Scientist: The target is a ZrgA family zinc uptake protein from Noviherbaspirillum, possibly just one domain of it. Target sequence: MTRMIPMLALALAVAAPSAAHAAGAAGGHHHHGGARLLVAVDGKNLEAELVAPLDSLVGFEHAPRNEKERKALEAVQARFRNPADLLTPTAAAGCSPGPAEVQQSSAGGHAELRALIVFQCLQPRALQDIEVGLFDAFPRLRRLDAEIAVPGRQSAARLDRQRRRITWQASP
The binder is a 66-residue minibinder. Starting sequence: MDLFSVDPEEARERQQAFRRTFVRLVRERFAEPGEEFPEEDIERYLDDEGFDRFIDLFREFIERHR

A model of the two together, with the target as the first chain:
Amino acid sequence: MTRMIPMLALALAVAAPSAAHAAGAAGGHHHHGGARLLVAVDGKNLEAELVAPLDSLVGFEHAPRNEKERKALEAVQARFRNPADLLTPTAAAGCSPGPAEVQQSSAGGHAELRALIVFQCLQPRALQDIEVGLFDAFPRLRRLDAEIAVPGRQSAARLDRQRRRITWQASP
Amino acid sequence: MDLFSVDPEEARERQQAFRRTFVRLVRERFAEPGEEFPEEDIERYLDDEGFDRFIDLFREFIERHR
């Protein structure tokens, strides 16, 4: 009865040999201005995880060494204190952000910023898109790989300065 | 964490809770009757390496079913 047969359909083995996946996970070392955004909608919550190489946000990945670099990091903090400027879900859904949870991690000389933003939405069934303000907030950011998971519907998009909206259809 | 006074363990727990929700939603759409994908024990997908692998599978699924 413990059926882990889905490992056949897991395609894990198939997908792994496929060279189709770029190692574009922002957690790796994808830092030519890239980042990853993952969004989950569950109940009244829209939760978003942003993972970006620190370089994509401030232009360096080391601990701040002088006042200029400290000010750059403070500016990043300030951006995440106002998450409504970074992500704008469908207005009809009536979403209000809470404080962002931000962490920094380092591995192999590379620093990443991970931010978790939670919106509480009065009418989550109206959700169908997110306008992304990240490219204006972070001029070095050039690409964003976005993935959306909502009940019964999933979507993926690659965004840039010209394409800043993630869309999906909510089931009425 | 230097940028914010955030408890690292609390932040990791919130991250894993988010990832658990994301994986569950994808499983609900992606899993076929009679097959379970991903495994029932989704905890294997919640660390960075496992989650990155899961996202690759998710992206492949979306592209194949467009």
What does the site look like?

Colleague: It is mostly a strand surface on the target, with loops and a short helical stretch at its edges. Greasy residues such as Leu38, Ala40, Leu116 and Ala149 lie among charged ones: Arg36, Asp42, Glu47, Glu49, Glu101 and Glu147. The binder covers it with its N-terminal loop, helix 1 and helix 3. The structures and the binding changes alike are computer predictions; nothing here is measured at the bench.

Scientist: The first mutant is Arg44Tyr/Asp52Glu. Binder Arg44, on helix 2, has no steady target contact; binder Asp52, on helix 3, forms a salt bridge with target Arg36. Any predicted binding benefit from the pair?

Colleague: Yes, a predicted benefit, and a plain one. Glu52 keeps the salt bridge with target Arg36, and Tyr44 still touches nothing steadily. The contacts don't explain the gain, and it can't be assigned to either swap. Both carry forward, so this mutant becomes the reference.

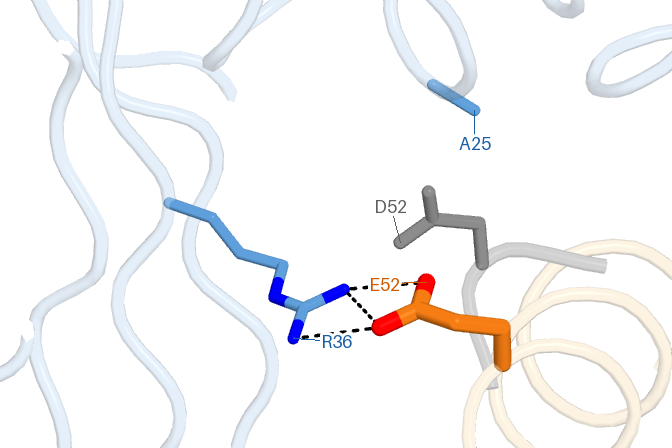
Close-up of Asp52Glu near target Ala25 and Arg36, with the old side chain in gray, the new one in orange and target residues in blue. Here and below, any dashes link polar atoms that lie close in one sampled model; the discussion ignores those that don't recur across predictions.

Scientist: Next is Gly50Ala. Binder Gly50 is on helix 3, with no steady target contact. Does the mutant gain or lose predicted affinity relative to the reference?

Colleague: Neither gain nor loss is predicted. Ala50 makes no steady contact either. Binder Met1 lets go of target Leu73, apparently at little cost. The reference stays as it is.

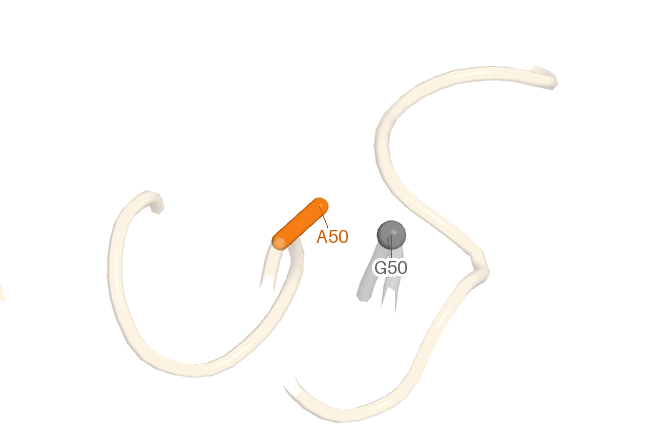
Close-up of Gly50Ala, with no target residue close enough to be drawn.

Scientist: Suppose the reference acquires Phe22Pro/Leu25Ile, both on helix 1. Binder Phe22 packs against target Leu38, Val39, Glu147 and Ala149. Binder Leu25 packs against Ala40, Ala149 and Pro151, and its backbone hydrogen-bonds to Gln154. Which way does predicted binding move?

Colleague: Downward, and by a large margin in the predictions. The model no longer places the mutant reliably, so there are no new contacts to read. Proline fits poorly inside a helix and also removes the aromatic ring, which probably accounts for much of the damage, though Leu25Ile isn't tested separately. Neither swap is kept.

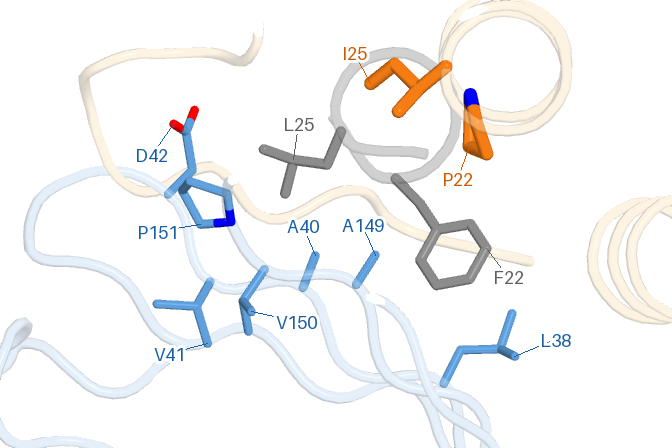
Close-up of Phe22Pro and Leu25Ile, the mutant laid onto the earlier design's pose, near target Leu38, Ala40, Val41, Asp42, Ala149, Val150 and Pro151.

Scientist: Categorise Glu52Arg/Arg66Lys: enhancing, reducing or neutral for predicted affinity? Binder Glu52 holds the salt bridge with target Arg36; binder Arg66, at the C-terminal end, has no steady contact.

Colleague: Affinity-reducing, by prediction. Arg52 has no steady contact, and neither does Lys66. Putting a positive charge opposite target Arg36 likely trades attraction for repulsion, but with two swaps that remains an inference. The reference stands.

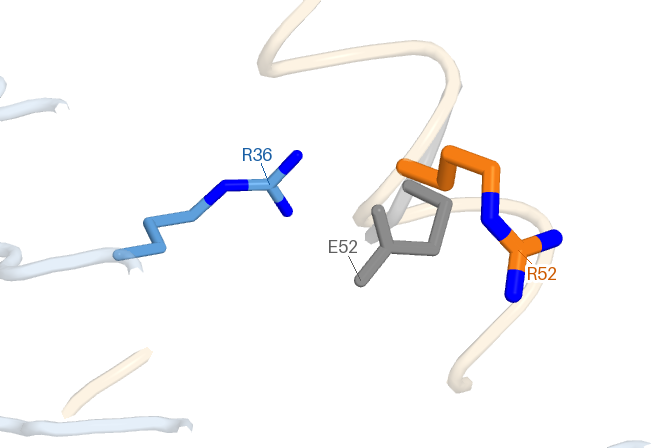
Close-up of Glu52Arg near target Arg36.

Scientist: Does Gln15Asn/Phe18Gln make for a better or a worse predicted binder? Both sit on helix 1. Binder Gln15 only grazes target Glu49 and Arg114, while binder Phe18 packs against Leu38, Glu47, Glu49 and Leu116.

Colleague: A much worse one, according to the predictions. Again the model can't settle on where the mutant sits. Phe18 has far more contact to lose than Gln15, so replacing a large aromatic with a polar side chain is the likelier cause, though the pair doesn't prove it. The reference is unchanged.

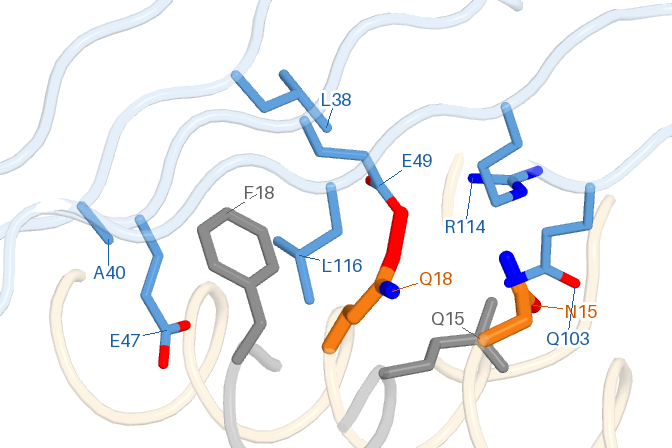
Close-up of Gln15Asn and Phe18Gln near target Leu38, Ala40, Glu47, Glu49, Gln103, Arg114 and Leu116.

Scientist: Now Glu52Lys alone, at the binder position that bridges to target Arg36. Does it leave predicted binding intact?

Colleague: No, it is predicted to impair binding. Lys52 makes no steady contact, so the bridge is gone. Binder Asp48 picks up a salt bridge with target Arg114, which evidently doesn't compensate, and binder Arg19 now lies near the like-charged Arg36. With a single swap the inference is firmer: a positive side chain suits this spot badly. Glu52 stays in the reference.

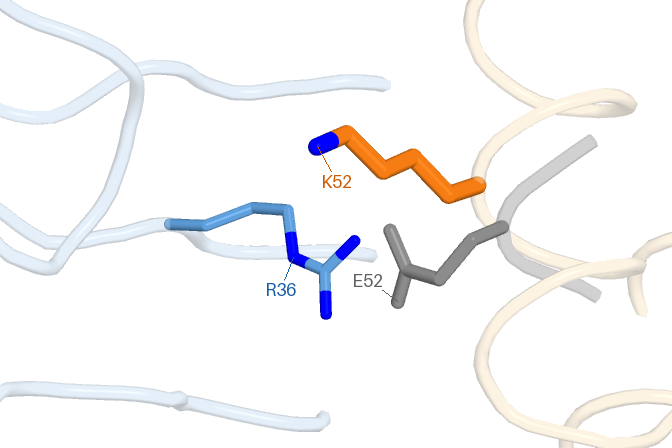
Close-up of Glu52Lys near target Arg36.

Scientist: Any predicted benefit from Phe58Ser? Binder Phe58, on helix 3, packs against target Glu147 and Gln154.

Colleague: Yes, a plain predicted benefit. Ser58 hydrogen-bonds to both Glu147 and Gln154. Around it, binder Ile62 now packs against Glu147 and Ala156, and binder Val26 against Gln154, while binder Arg59 gives up its packing on Glu147. A small polar side chain probably suits these two polar target residues better than a bulky ring does. Phe58Ser carries forward, and this mutant is the new reference.

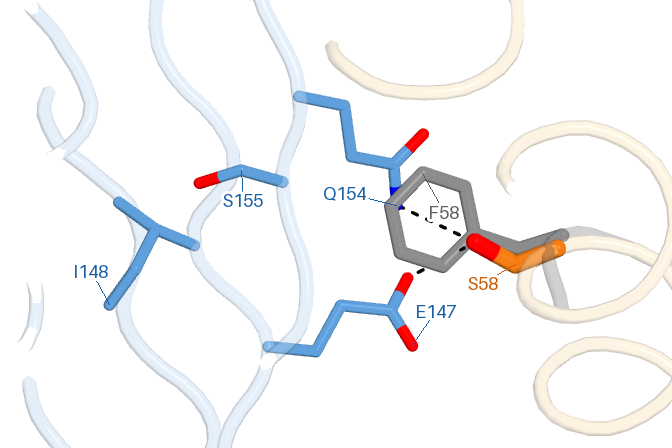
Close-up of Phe58Ser near target Glu147, Ile148, Gln154 and Ser155.

Scientist: Val6Glu/Arg29Asn next. Binder Val6, in the N-terminal loop, makes only marginal contact with target Val102; binder Arg29, on helix 1, packs against Gly152, Arg153 and Gln154. Is predicted affinity gained or lost?

Colleague: Neither, as far as the predictions show. Asn29 hydrogen-bonds to the backbone of target Val150, Gly152 and Arg153 and to Gln154, but Ser58 loses its own hydrogen bond to Gln154. Those changes may offset each other. Glu6 has no steady contact. The reference remains.

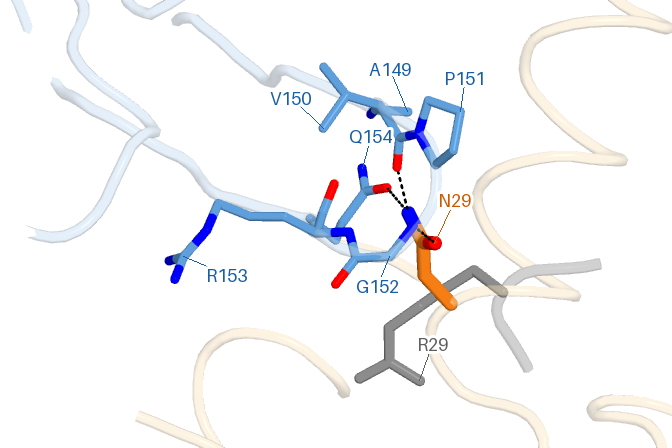
Close-up of Arg29Asn near target Ala149, Val150, Pro151, Gly152, Arg153 and Gln154.

Scientist: If the reference takes on Leu3Arg/Ile55Val, which direction is predicted for binding? Binder Leu3, in the N-terminal loop, packs against target Gln77; binder Ile55, on helix 3, packs against Leu38.

Colleague: Probably nowhere; the prediction stays flat. Arg3 loses steady contact, while Val55 still covers Leu38 and also reaches Arg36. Val55 is still greasy, which fits Leu38, and the Leu3 contact seems to matter little in this pairing. Neither swap is adopted.

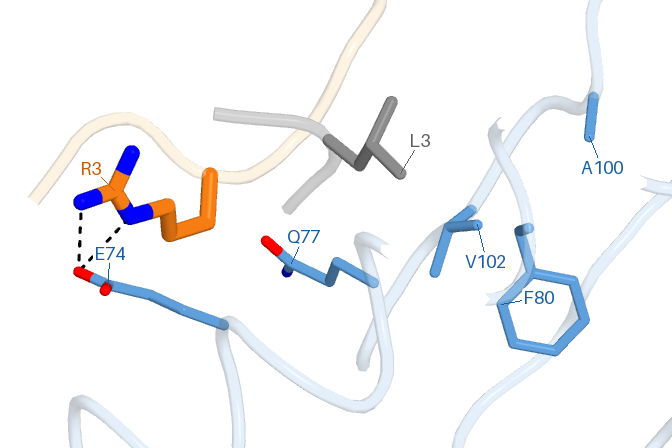
Close-up of Leu3Arg near target Glu74, Gln77, Phe80, Ala100 and Val102.

Scientist: Categorise Met1Phe/Asp56Glu by predicted affinity: enhancing, reducing or neutral? Neither binder Met1, at the start of the loop, nor binder Asp56, on helix 3, has a steady target contact.

Colleague: Affinity-neutral, by prediction, despite a busier interface. Phe1 packs against target Leu54, His62, Ala63, Pro64, Leu73 and Gln104, and its backbone hydrogen-bonds to Gln104, as does the backbone of binder Leu3. Glu56 stays out of contact. The whole pose shifts, and the contacts don't say why so much new packing brings no gain. The reference holds.

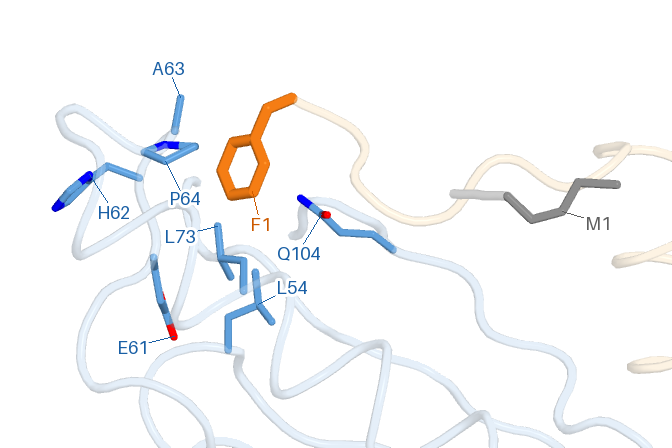
Close-up of Met1Phe, the old binder laid onto the new pose, near target Leu54, Glu61, His62, Ala63, Pro64, Leu73 and Gln104.

Scientist: Arg14Glu/Arg24Asp reverses two charges on helix 1. Binder Arg14 packs against target Glu101 and forms a salt bridge with it; binder Arg24 bridges to Asp42. Is the result a better or a worse predicted binder?

Colleague: A far worse one, the predictions say. Glu14 still lies against Glu101, but now as a like charge, and Asp24 has no steady contact. The pose shifts too. Two attractions lost to acidic target residues are a reasonable explanation, though the swaps can't be ranked against each other. Both arginines stay.

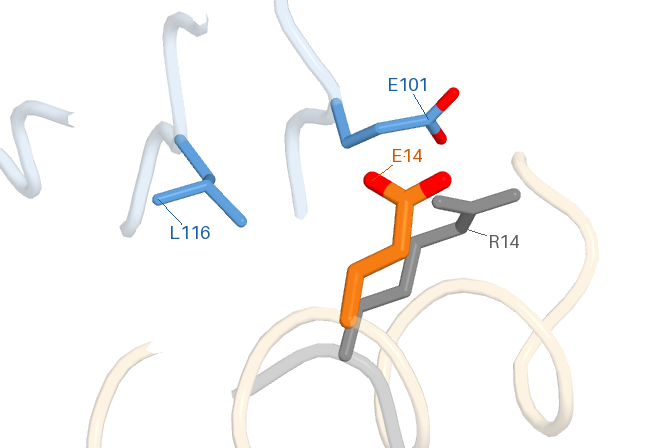
Close-up of Arg14Glu near target Glu101 and Leu116.

Scientist: Does Phe22Lys/Val26Glu leave predicted binding intact? On helix 1, binder Phe22 packs against target Leu38, Glu147 and Ala149, and binder Val26 against Gln154.

Colleague: No, binding is predicted to be badly impaired. Lys22 still packs on Leu38 and gains a salt bridge with Glu147, but loses Ala149. Glu26 touches Ala149 and Gln154 while sitting near the like-charged Glu147. Charge in a largely greasy patch is the probable problem, with the blame shared between two swaps. The reference is kept.

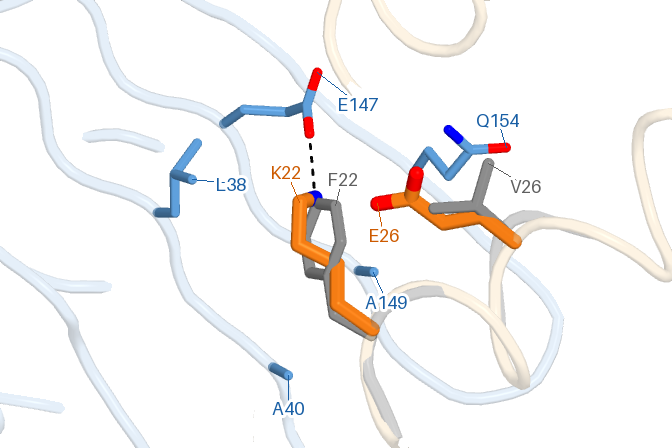
Close-up of Phe22Lys and Val26Glu, the old binder laid onto the new pose, near target Leu38, Ala40, Glu147, Ala149 and Gln154.

Scientist: Any predicted benefit from Met1Leu? Binder Met1 has no steady contact in the reference.

Colleague: No benefit and no harm predicted. Leu1 packs against target Pro64, but one extra greasy contact at the end of the chain seems to add little. Met1 stays.

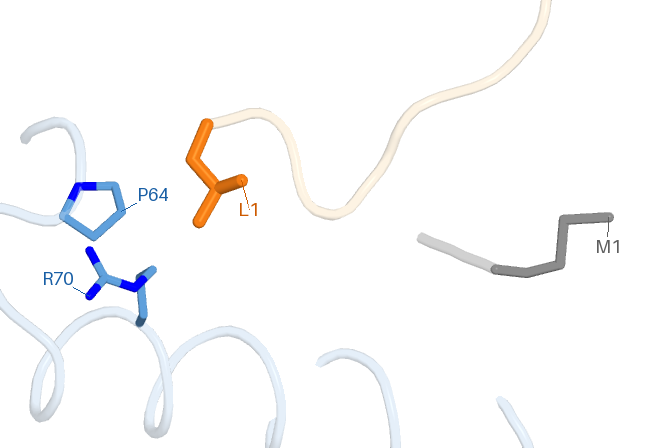
Close-up of Met1Leu, the old binder laid onto the new pose, near target Pro64 and Arg70.

Scientist: Ile62His, then. Binder Ile62, on helix 3, packs against target Glu147, Gln154 and Ala156. Does the mutant gain or lose predicted affinity?

Colleague: It loses a great deal, by prediction. His62 has no steady contact and the pose shifts. Binder Phe51 comes off Leu38, Glu52 loses its bridge to Arg36, and Val26 leaves Gln154. New hydrogen bonds from binder Gln15 and Leu46 don't make up for that. Histidine is more polar than isoleucine, so it probably can't replace that greasy packing. Ile62 remains.

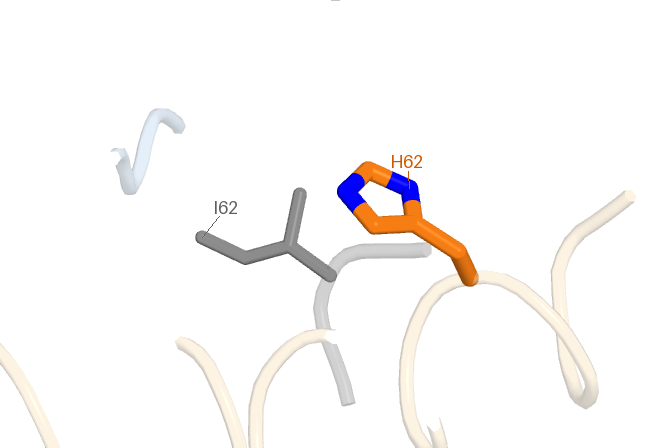
Close-up of Ile62His, the old binder laid onto the new pose, with no target residue close enough to be drawn.

Scientist: Suppose the reference acquires Glu52Asp/Ser58Ala, both on helix 3. Binder Glu52 bridges to target Arg36, and binder Ser58 hydrogen-bonds to Glu147 and Gln154. Which way does predicted binding go?

Colleague: Downward, on the predictions. Asp52 keeps the salt bridge, but Ala58 can't form side-chain hydrogen bonds and only just reaches Glu147. Binder Ile62 also loses Glu147. The missing hydrogen bonds are the more visible loss, yet Glu52Asp may contribute. The reference keeps Glu52 and Ser58.

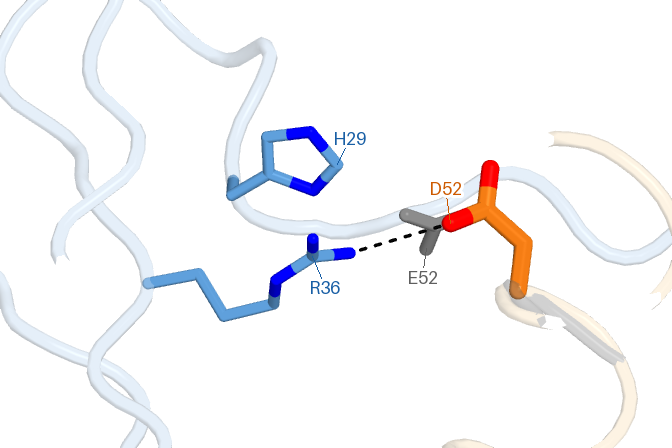
Close-up of Glu52Asp, the old binder laid onto the new pose, near target His29 and Arg36.

Scientist: Categorise Phe4Leu: enhancing, reducing or neutral for predicted affinity? Binder Phe4, in the N-terminal loop, packs against target Gln77, Val102, Gln104 and Leu113.

Colleague: Predicted to be affinity-neutral. Leu4 holds on to Gln77 and Gln104 but gives up Val102 and Leu113, as expected of a smaller side chain. Staying greasy may be enough here. Phe4 is retained.

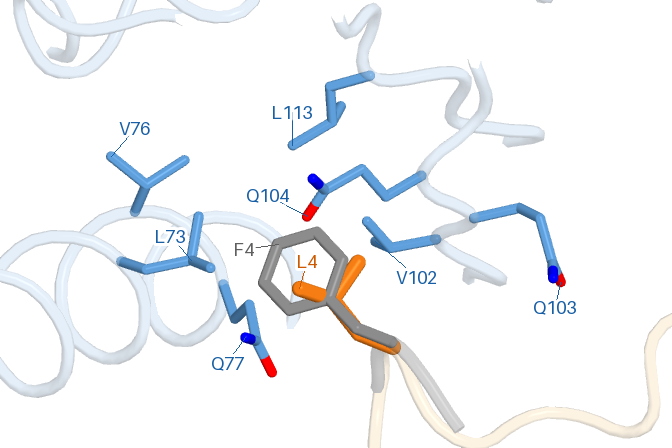
Close-up of Phe4Leu near target Leu73, Val76, Gln77, Val102, Gln103, Gln104 and Leu113.

Scientist: Does Ala17Ser give a better or a worse predicted binder? Binder Ala17, on helix 1, has no steady target contact.

Colleague: Neither; it is predicted to be comparable. Ser17 has no steady contact either, so a small change away from the target plausibly goes unnoticed. The reference is the same.

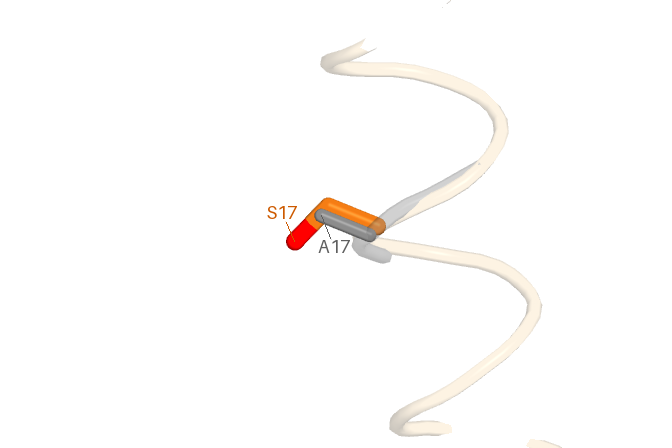
Close-up of Ala17Ser, the old binder laid onto the new pose, with no target residue close enough to be drawn.

Scientist: And Ala11Ile? Binder Ala11, on helix 1, packs against target Gln103. Is predicted binding left intact?

Colleague: Yes, essentially untouched in the predictions. Ile11 packs on the same Gln103, and its extra greasy bulk probably gains little against a polar residue. Ala11 stays.

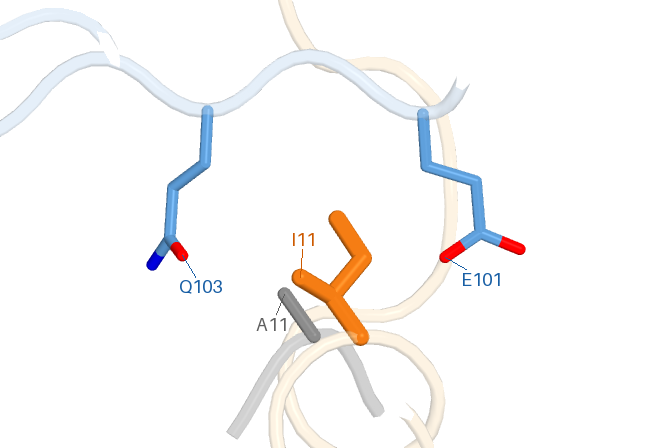
Close-up of Ala11Ile near target Glu101 and Gln103.

Scientist: Which design comes out on top overall?

Colleague: The Phe58Ser mutant, which is the start plus Arg44Tyr, Asp52Glu and Phe58Ser. It is predicted to bind far better than the starting design, with a confidently modelled interface; whether it really binds is unknown. Final sequence: MDLFSVDPEEARERQQAFRRTFVRLVRERFAEPGEEFPEEDIEYYLDDEGFERFIDLSREFIERHR

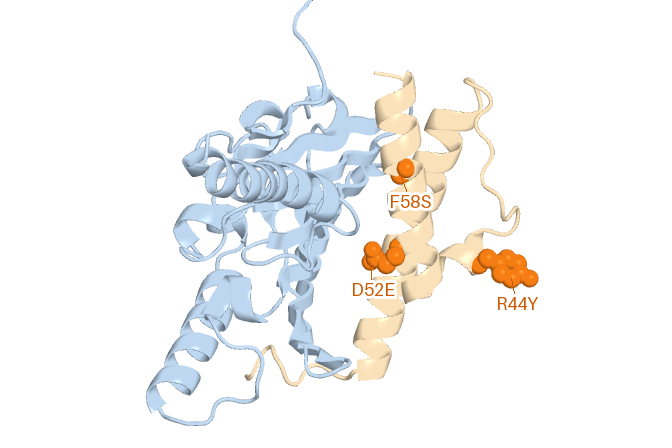
The whole final complex, with the target in pale blue, the binder in pale orange and the side chains that differ from the start as orange spheres.

Scientist: So what does this target want from a binder?

Colleague: The predictions favor a greasy core on helix 1, with Phe18 and Phe22 over target Leu38 and its neighbours, and Leu25 beside them near Ala149. Polar, charged or proline replacements there all come with large predicted losses, though always in pairs. Ile62 on helix 3 has the clearest case for staying greasy, since histidine alone is predicted to be very costly.

Around that core, charges should be opposite to the target's. An acid at position 52 suits target Arg36, and lysine alone is predicted to hurt. Arginines at 14 and 24 suit target Glu101 and Asp42, though they are reversed only together. At position 58, small and polar is favored over a bulky ring facing Glu147 and Gln154; alanine looks poorer, but that test also changes position 52.

Elsewhere there is latitude. Single swaps at positions 1, 4, 11, 17 and 50 are predicted to be neutral, as are the paired changes at 3 with 55 and at 6 with 29. What to avoid is a like charge facing the target's charged residues, or a polar side chain where the greasy core should be. Extra contacts alone are no guarantee either: Phe1 gains many, with no predicted improvement.